Mutations in an antibody Fv against a Bacteroidales DUF1871 protein

The starting design is an antibody Fv whose heavy chain (HC) and light chain (LC) lie across a largely helical face of the target, a DUF1871 domain-containing protein from Bacteroidales. All structures and changes in binding described here are predictions, not measurements.

Target: MDKVSEDINHILAKWDPIGVGENIATDEYKGYIPMILHLLPNRQELMEYLENVLMNEMGLDYNSNNKNHLYDLQKICNSLIEIYQNHKK

Starting design: VH: QVQLQQSGPRLVRPSQTLSLTCAISGDSVSRRFIIWSWIRQSPSRGLEWLGRTLLGSEWRNEYAVSVKSRITVNPDTSRNQFTLQLNSVTPEDTALYYCARIPLNIYSDRSFYWGQGTLVTVSS VL: QSALTQPASVSGSPGQSITISCTGTSSDVLDKDLVTWYQQHPDKAPKVLLYYVSERLSGVSSRFSGSKSGNTASLTISGLQAEDQADYHCSSFTDDKKLVFGGGTKLTVL

In silico complex, binder last:
Amino acid sequence: MDKVSEDINHILAKWDPIGVGENIATDEYKGYIPMILHLLPNRQELMEYLENVLMNEMGLDYNSNNKNHLYDLQKICNSLIEIYQNHKK
Amino acid sequence: QVQLQQSGPRLVRPSQTLSLTCAISGDSVSRRFIIWSWIRQSPSRGLEWLGRTLLGSEWRNEYAVSVKSRITVNPDTSRNQFTLQLNSVTPEDTALYYCARIPLNIYSDRSFYWGQGTLVTVSS
Amino acid sequence: QSALTQPASVSGSPGQSITISCTGTSSDVLDKDLVTWYQQHPDKAPKVLLYYVSERLSGVSSRFSGSKSGNTASLTISGLQAEDQADYHCSSFTDDKKLVFGGGTKLTVL
């Protein structure tokens, strides 16, 4: 796995929205990295993708009208965009 | 299971518009975050990506620079298909044309699907 | 001219291992792990073997493996068999989200 993908995986595993725990989280979210890479650095598309993942792939009770849910996701997206932009330098 | 069935003319005259259709069964063109692409192949240029459409909150298109001024890729949700239009064709556009479904999520649906191919000849 | 360079041909004998390279020719290609490998037999559509550098699709033999170092991705076929004789292509995405293919490699099994 290249360095940008490793950094993305670290963010996703630490986020661990399903709550599988650190032993499993390092492998649980790798499958979402290809589309994340494709959408970066577009914030709107990345937000839309991750919302779709939370609700439809993971089956979680994400609601964009819930300010806490939205804020949590925005922080993840900001971290992913920052990683991408640092690797472009 | 997913199948991509192509249709369209095999002979097109120079300066006319090449139009191809890719009908989808076993999936929906409206599935979000799937790349629906057109790709062509010729002996001189090999595999050449032409363009794609992708549904997020709205349809978003990307096109190859070489054809950007002449190409349109359109989804058709009512017929569950997507189309290629390539305007002002020349003999250089003679190629075997493929449509393809490209999923970039390896967990939910990892399958790549290609249409059967349509050999299009552009000549007088 | 392709932004991804592959050798035009490679050959090997049954049972050997061979490696096909795919090298980015511009600074905005292959800086990410969005690499896909395709096998194409005559008169057939390409079939995806690997994507995301090394992830095998279901039903693809473990004899096919992938790696990437710097700006070069590699497909390795171990235990070469007669049915592996085909054209092999790589693809990746540019920074502005355009898909590009390598020129293709013809594998001959001797």
């Amino acid at each position: 796995m290249d360095k940008v993908s490793e950094d993305i995986n670290h963010i996703l595993a630490k986020w661990d929205p399903i709550g599988v725990g650190e032993n499993i989280a390092t492998d649980e979210y790798k499958g979402y990295i290809p589309m994340i890479l494709h959408l970066l650095p577009n914030r709107q598309e990345l937000m839309e993708y991750l919302e779709n993942v939370l609700m439809n792939e993971m089956g979680l009770d994400y609601n964009s009208n819930n300010k806490n849910h939205l804020y949590d996701l925005q922080k993840i997206c900001n971290s992913l965009i920052e990683i991408y932009q640092n690797h472009k330098k | 299971q997913v199948q991509l069935q192509q249709s369209g003319p095999r002979l097109v005259r120079p300066s006319q518009t090449l139009s191809l259709t890719c009908a989808i069964s076993g999936d929906s063109v409206s599935r979000r975050f799937i790349i629906w692409s057109w790709i062509r192949q010729s002996p001189s240029r090999g595999l050449e990506w032409l363009g794609r459409t992708l549904l997020g909150s709205e349809w978003r298109n990307e096109y190859a620079v070489s054809v950007k001024s002449r190409i349109t890729v359109n989804p058709d949700t009512s017929r569950n298909q997507f189309t290629l239009q390539l305007n002002s064709v020349t003999p250089e556009d003679t190629a075997l044309y493929y449509c393809a479904r490209i999923p970039l999520n390896i967990y939910s649906d990892r399958s790549f699907y290609w249409g059967q191919g349509t050999l299009v000849t552009v000549s007088s | 001219q392709s932004a991804l360079t592959q050798p035009a041909s490679v050959s090997g004998s049954p049972g050997q291992s061979i490696t096909i390279s795919c090298t980015g020719t511009s600074s905005d290609v292959l800086d990410k792990d969005l690499v896909t490998w395709y096998q194409q037999h005559p008169d057939k559509a390409p079939k995806v073997l690997l994507y995301y550098v090394s992830e095998r699709l279901s039903g693809v033999s473990s004899r096919f493996s992938g790696s990437k170092s710097g700006n070069t991705a590699s497909l390795t076929i171990s235990g070469l068999q007669a049915e592996d004789q085909a054209d092999y292509h790589c693809s990746s995405f540019t920074d502005d989200k355009k898909l590009v293919f390598g020129g293709g490699t013809k594998l001959t099994v001797l």

Numbering runs sequentially along each chain rather than by an antibody scheme, and residues without HC or LC belong to the target. HC F33 rests against M35, L39, E48, Y49 and N52, while HC R60 forms salt bridges with E45 and E48. HC L104 covers P34, M35 and H38, and LC L34 meets P34 and L37. HC I35 and LC F93 also touch H38, and both LC D31 and LC D95 pair with K88.

Round 1. HC E58N, LC D31K, LC K32L and LC K97E go in together, and predicted affinity rises sharply over the starting design. LC K31 trades the aspartate's salt bridge with K88 for hydrogen bonds to the backbone of L37, H38 and L40, and lies against L37 and Y84. A helix ends here, and its exposed carbonyls should suit a lysine. LC E97 stays on H38 but gives up the old lysine's backbone bonds to H38 and L40, and sits near the like-charged E45. LC L32 loses the contact with Y84, and HC position 58 has no lasting contact either way. This round cannot divide the credit, and all four mutations pass into the running best.

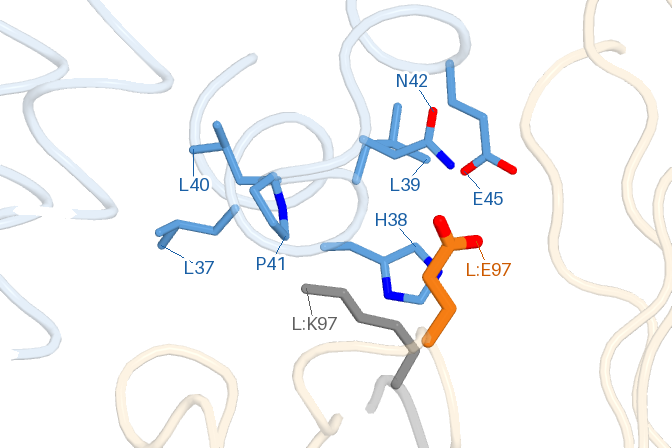
LC K97E beside target L37 to N42 and E45, with the old side chain gray, the new one orange and target residues blue. In every panel, a dashed line is a polar contact in that particular model; only those that persist from model to model count as bonds in the text.

Round 2. The predicted effect of LC K98E is negative, so it is dropped. Neither side chain holds a contact with the target, and the contacts do not explain the loss.

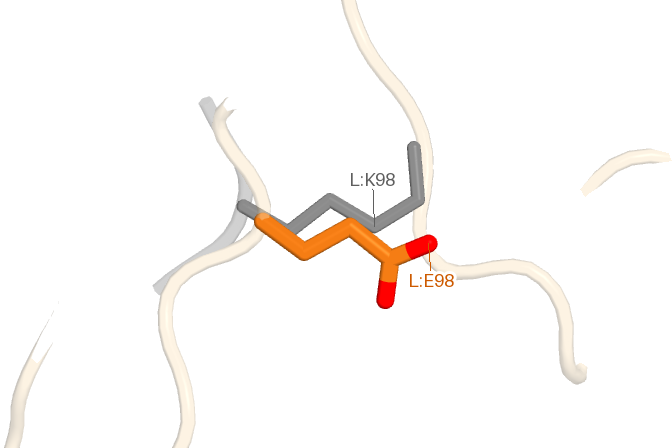
LC K98E, with no target residue near enough to draw.

Round 3. HC F33L is computed to be strongly unfavorable. The phenylalanine spans M35, L39, E48, Y49 and N52, whereas the leucine variant cannot be placed reliably on the target. Hydrophobicity alone seems insufficient, and this patch probably needs the breadth of the flat ring.

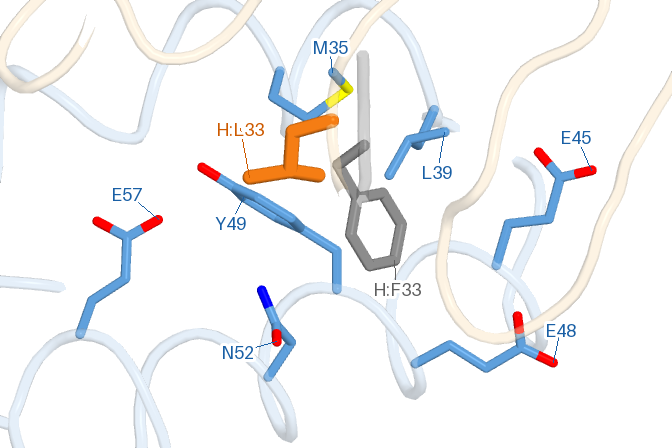
HC F33L laid onto the earlier pose, near target M35, L39, E48, Y49 and N52.

Round 4. With HC I35H, HC N105R, HC I106Y and LC D28Q, predicted affinity falls. The Fv adopts a different pose. HC position 35 leaves H38 for I18 and G19, and HC R105 meets W15 and forms a salt bridge with D72. HC Y106 sits among W15, L54, L60, Y62, H69 and D72, whereas the isoleucine touches G31 and P34. LC position 28 loses its backbone hydrogen bond to K88. Plausible new contacts apparently do not repay the loss of the old arrangement, and the set is discarded.

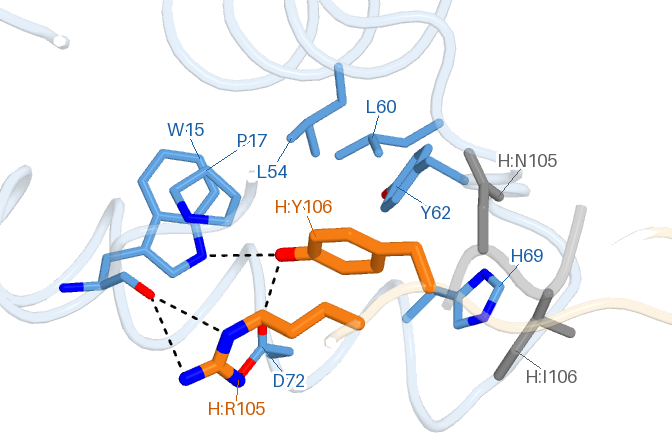
HC I106Y and HC N105R near target W15, Y62 and D72, with the old binder laid onto the new pose.

Round 5. LC F93K has a large negative predicted effect. The phenylalanine lies against H38, and with lysine no dependable pose emerges. A flexible, charged side chain is probably a poor substitute for a ring that helps enclose the histidine.

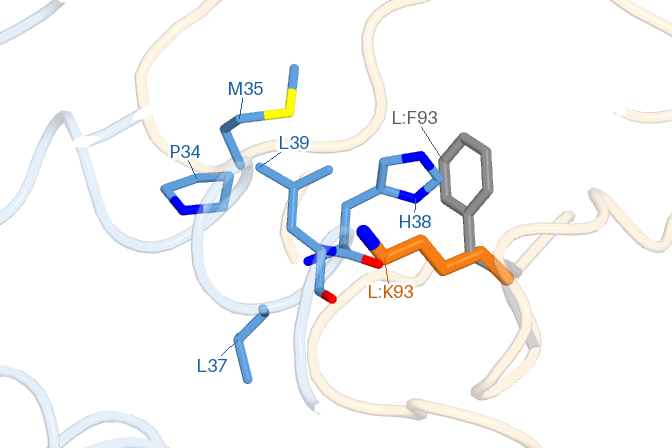
LC F93K overlaid on the earlier pose, near target P34, L37 and H38.

Round 6. The combination of HC F33T, HC G56K, HC S108F and LC K31F is computed to be highly unfavorable, and its placement is uncertain. Threonine removes the ring next to Y49, and phenylalanine cannot donate the hydrogen bonds that LC K31 makes to the target backbone. HC G56 and HC S108, which only graze E48 and E57 respectively, both become bulky. Any of these changes could contribute.

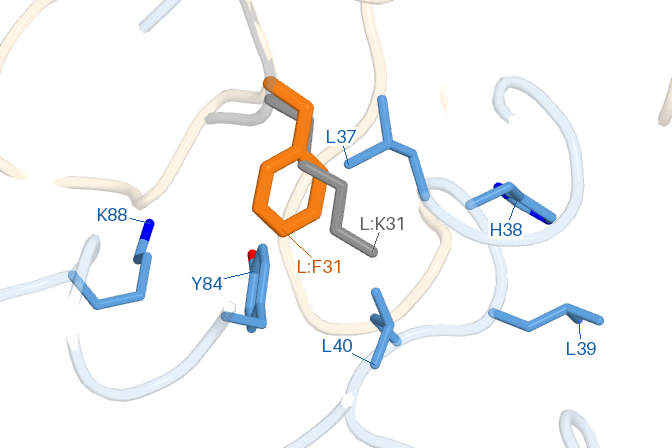
LC K31F overlaid on the earlier pose, near target L37, H38, L40 and Y84.

Round 7. HC F33M, HC R52Q, HC G56Y and HC L104N are combined, and predicted affinity falls steeply, with no trustworthy pose. HC R52 and HC G56 have only marginal contacts in the running best. The likelier causes are the lost ring at HC position 33 and a polar amide replacing the leucine on P34, M35 and H38, though neither is isolated here.

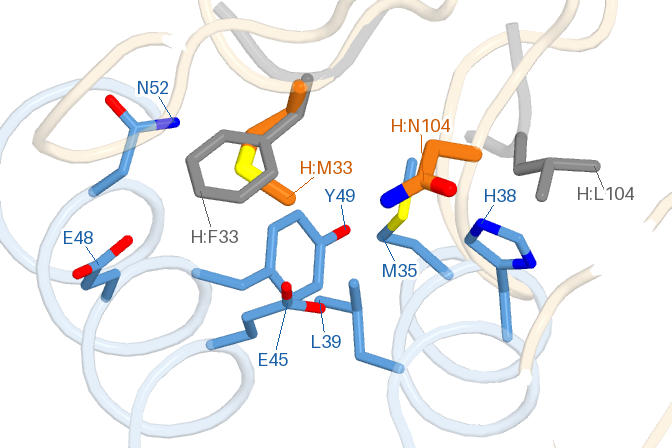
HC F33M and HC L104N laid onto the earlier pose, near target M35, H38, L39 and Y49.

Round 8. For HC L104M alone, the predicted effect is strongly negative. Leucine fits against P34, M35 and H38, but the methionine variant has no well-defined position on the target. Since both residues are hydrophobic and similar in size, leucine's branched shape appears to matter.

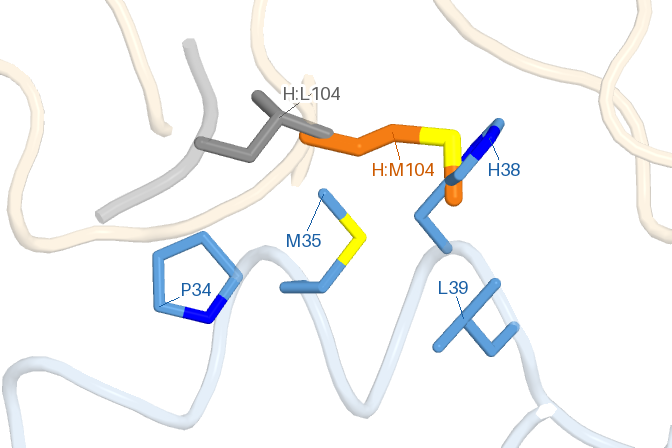
HC L104M laid onto the earlier pose, near target P34, M35, H38 and L39.

Round 9. LC E97K, a return to the starting residue, is computed to be very unfavorable. The lysine still touches H38, gains hydrogen bonds to Y84 and the L40 backbone, and removes the like-charge pairing with E45. However, LC K31 loses its bond to the H38 backbone, HC I106 leaves P34, and LC D28 lets go of K88. The two lysines may compete for the same helix end. This single reversal shows that LC E97 matters in the running best, and it stays.

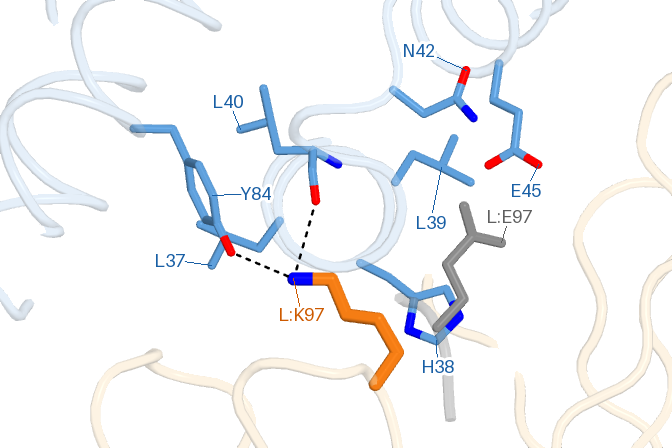
LC E97K beside target H38, L40, E45 and Y84.

Round 10. With HC F33M on its own, predicted affinity falls by a wide margin. Methionine keeps M35, L39 and Y49 but loses E48 and N52, and the backbone hydrogen bond from HC S57 to E48 also goes. Covering only the hydrophobic part of the patch seems inadequate, in keeping with the leucine result.

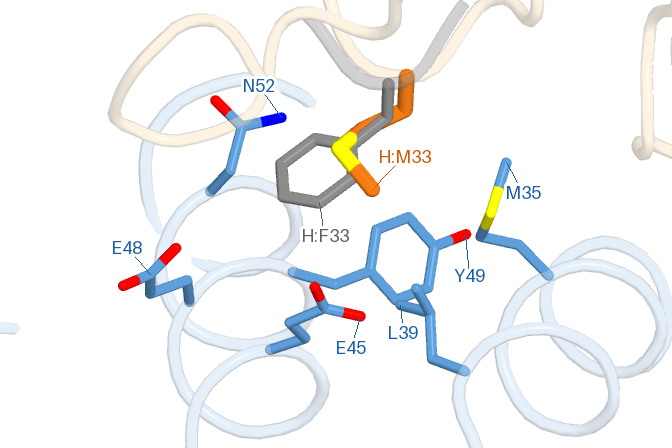
HC F33M beside target M35, L39, E48, Y49 and N52.

Round 11. HC F33W, HC I106V, LC L34N and LC D95G together have a strongly negative predicted effect, and the pose is unresolved. Asparagine puts a polar group where LC L34 meets P34, L37 and H38. Glycine removes the carboxylate that links LC D95 to Y84 and K88, and valine shortens the side chain on G31 and P34. Tryptophan may be too large for its patch, but the accompanying mutations leave that open.

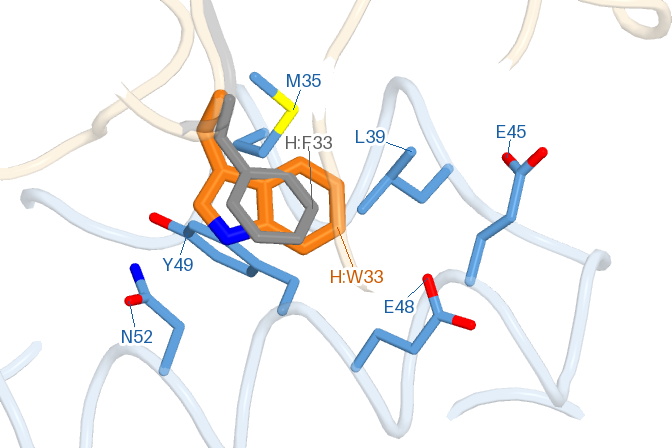
HC F33W overlaid on the earlier pose, near target M35, L39, E48 and Y49.

Round 12. HC I106S is computed to be favorable and joins the running best. Isoleucine rests on G31 and P34, whereas serine only brushes G31, so added contact does not explain the gain. A small polar residue may suit an exposed edge or let the loop settle more easily.

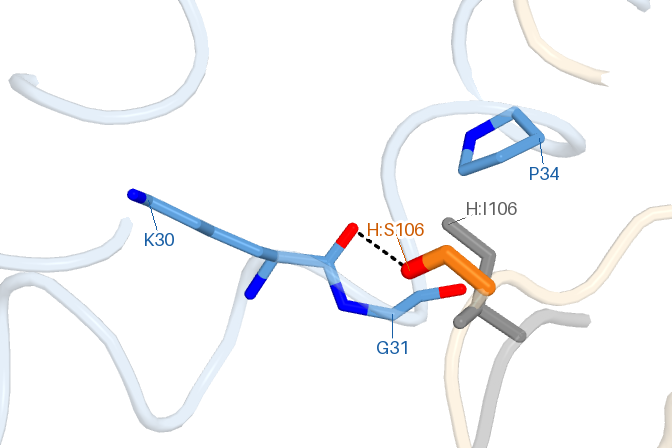
HC I106S beside target K30, G31 and P34.

Round 13. Under HC F33D, LC V29D, LC K31W and LC Y52W, predicted affinity falls far below the running best, and no reliable complex results. HC D33 would bring a negative charge near E48 in place of the ring. The tryptophans remove the LC K31 amine from the helix end and the hydroxyl from LC Y52, which hydrogen-bonds to S5. LC V29 has no lasting target contact, though a charge there could disturb its loop. The individual costs cannot be separated.

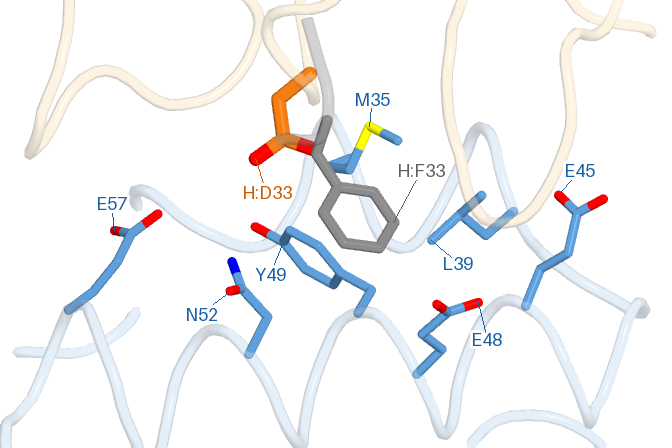
HC F33D near target L39, E45, E48, Y49 and N52.

Round 14. For HC N58E, HC S106P, LC F93L and LC E97K, the predicted effect is negative, and none is kept. LC L93 still touches H38, while HC E58 and HC P106 make no persistent contact. LC K97 bonds to Y84 and the backbone of L37 and L40, as LC K31 loses its hold on L37 and H38. This echoes round 9 and supports the idea of competing lysines, although the other mutations may also count.

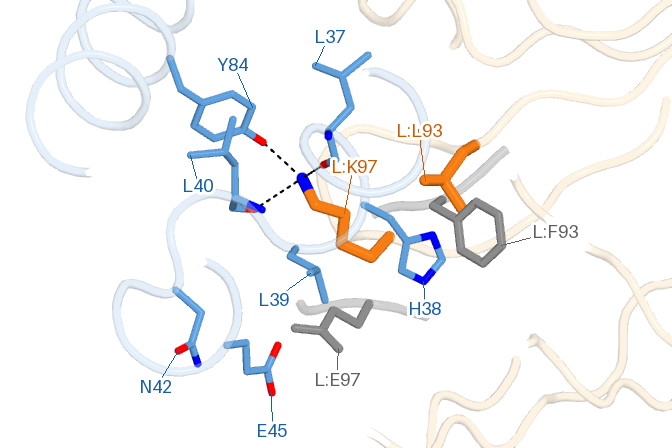
LC E97K and LC F93L beside target L37, H38, L40 and Y84.

Round 15. Predicted affinity falls with LC K31E. The lysine's backbone hydrogen bonds and its packing against L37 and Y84 disappear, and glutamate finds no stable partner. A carboxylate cannot donate hydrogen bonds to carbonyls, which likely accounts for the loss.

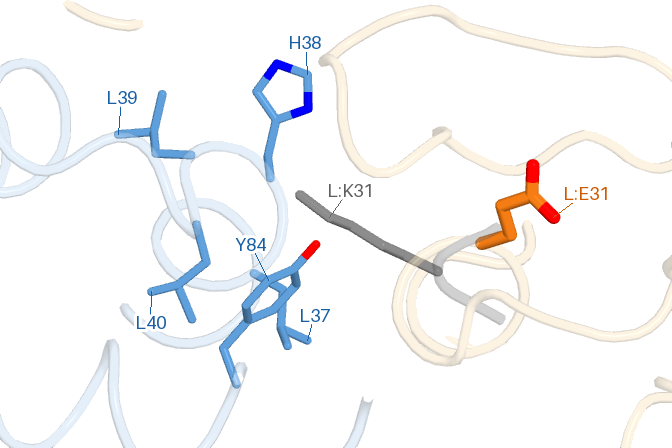
LC K31E near target L37, H38, L40 and Y84.

Round 16. LC K98E, now on the design carrying HC S106, is computed to be strongly unfavorable. Again neither residue engages the target, but the pose shifts and LC K31 comes away from Y84. Another acid next to LC E97 might disturb the loop or the charge balance, though direct contacts give no explanation.

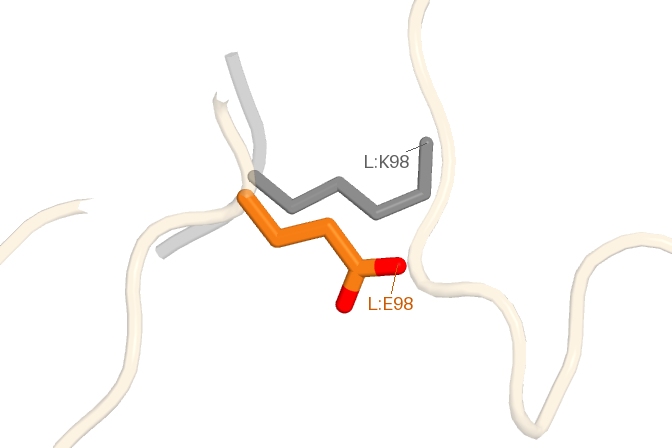
LC K98E with the old binder laid onto the new pose and no target residue close enough to draw.

Round 17. HC R32E, HC R60Q, HC S106T and LC L34D have a large negative predicted effect, with no clear pose. Glutamine cannot keep the HC R60 salt bridges to E45 and E48, and glutamate replaces the arginine on N52, near those same acids. LC D34 would press a charge against nonpolar P34 and L37. The threonine near G31 looks the mildest change, but none is tested alone.

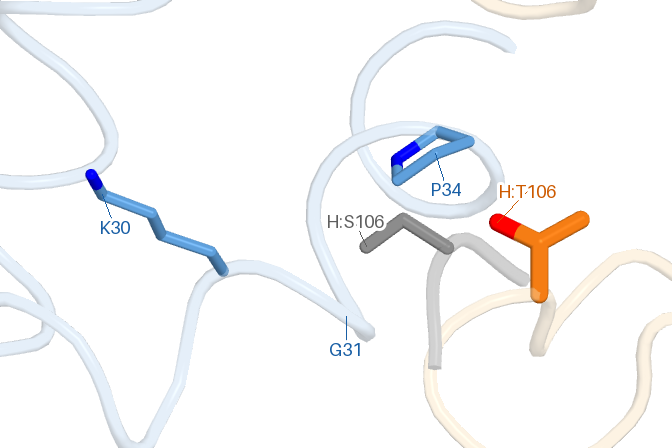
HC S106T laid onto the earlier pose, near target K30, G31 and P34.

Round 18. With LC L34G, predicted affinity falls sharply. Leucine covers P34, L37 and H38, and glycine keeps none of these contacts. Lost hydrophobic packing is the likely cause, perhaps along with a looser loop.

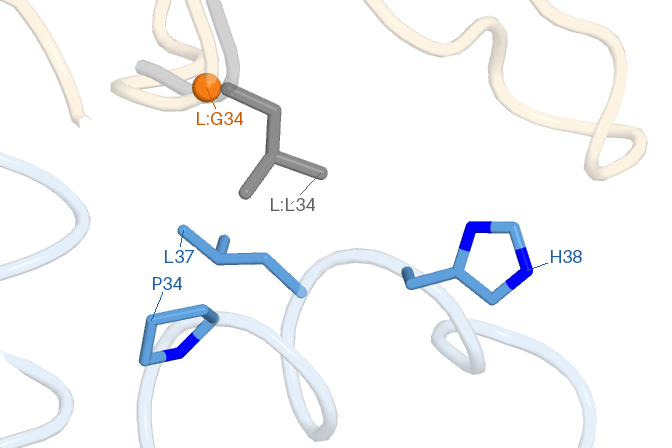
LC L34G beside target P34, L37 and H38.

The best design overall comes from round 12, with predicted binding far better than at the start. It carries HC E58N, HC I106S, LC D31K, LC K32L and LC K97E.

Final design: VH: QVQLQQSGPRLVRPSQTLSLTCAISGDSVSRRFIIWSWIRQSPSRGLEWLGRTLLGSNWRNEYAVSVKSRITVNPDTSRNQFTLQLNSVTPEDTALYYCARIPLNSYSDRSFYWGQGTLVTVSS VL: QSALTQPASVSGSPGQSITISCTGTSSDVLKLDLVTWYQQHPDKAPKVLLYYVSERLSGVSSRFSGSKSGNTASLTISGLQAEDQADYHCSSFTDDEKLVFGGGTKLTVL

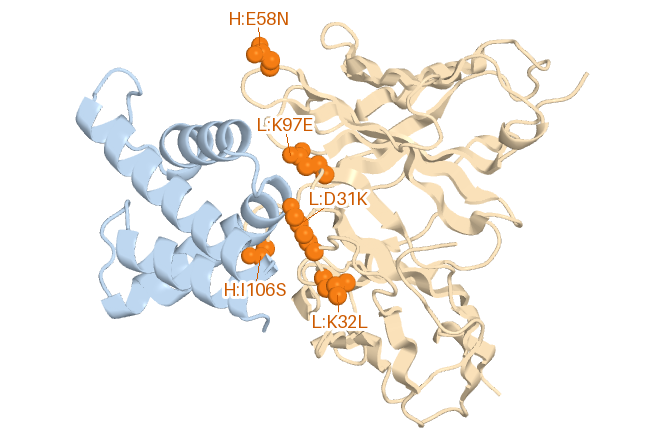
The whole final complex, with the target pale blue, the binder pale orange and side chains that differ from the start as orange spheres.

The predictions favor a binder that surrounds target P34 to H38 with closely fitting hydrophobic side chains: leucine at HC 104 and LC 34, and phenylalanine at LC 93. On the neighboring patch of L39, E48, Y49 and N52, they favor phenylalanine at HC 33, where even leucine and methionine are costly. The backbone of L37, H38 and L40 is best served by a lysine at LC 31, with glutamate rather than a second lysine at LC 97. At HC 106, serine is preferred to isoleucine.

The modelled interface also pairs HC R60 with E45 and E48, LC D95 with Y84 and K88, and LC Y52 with S5, although no single mutation tests these. The changes to avoid are shrinking, reshaping or charging the central hydrophobic residues, and placing glutamate at LC 31 or LC 98.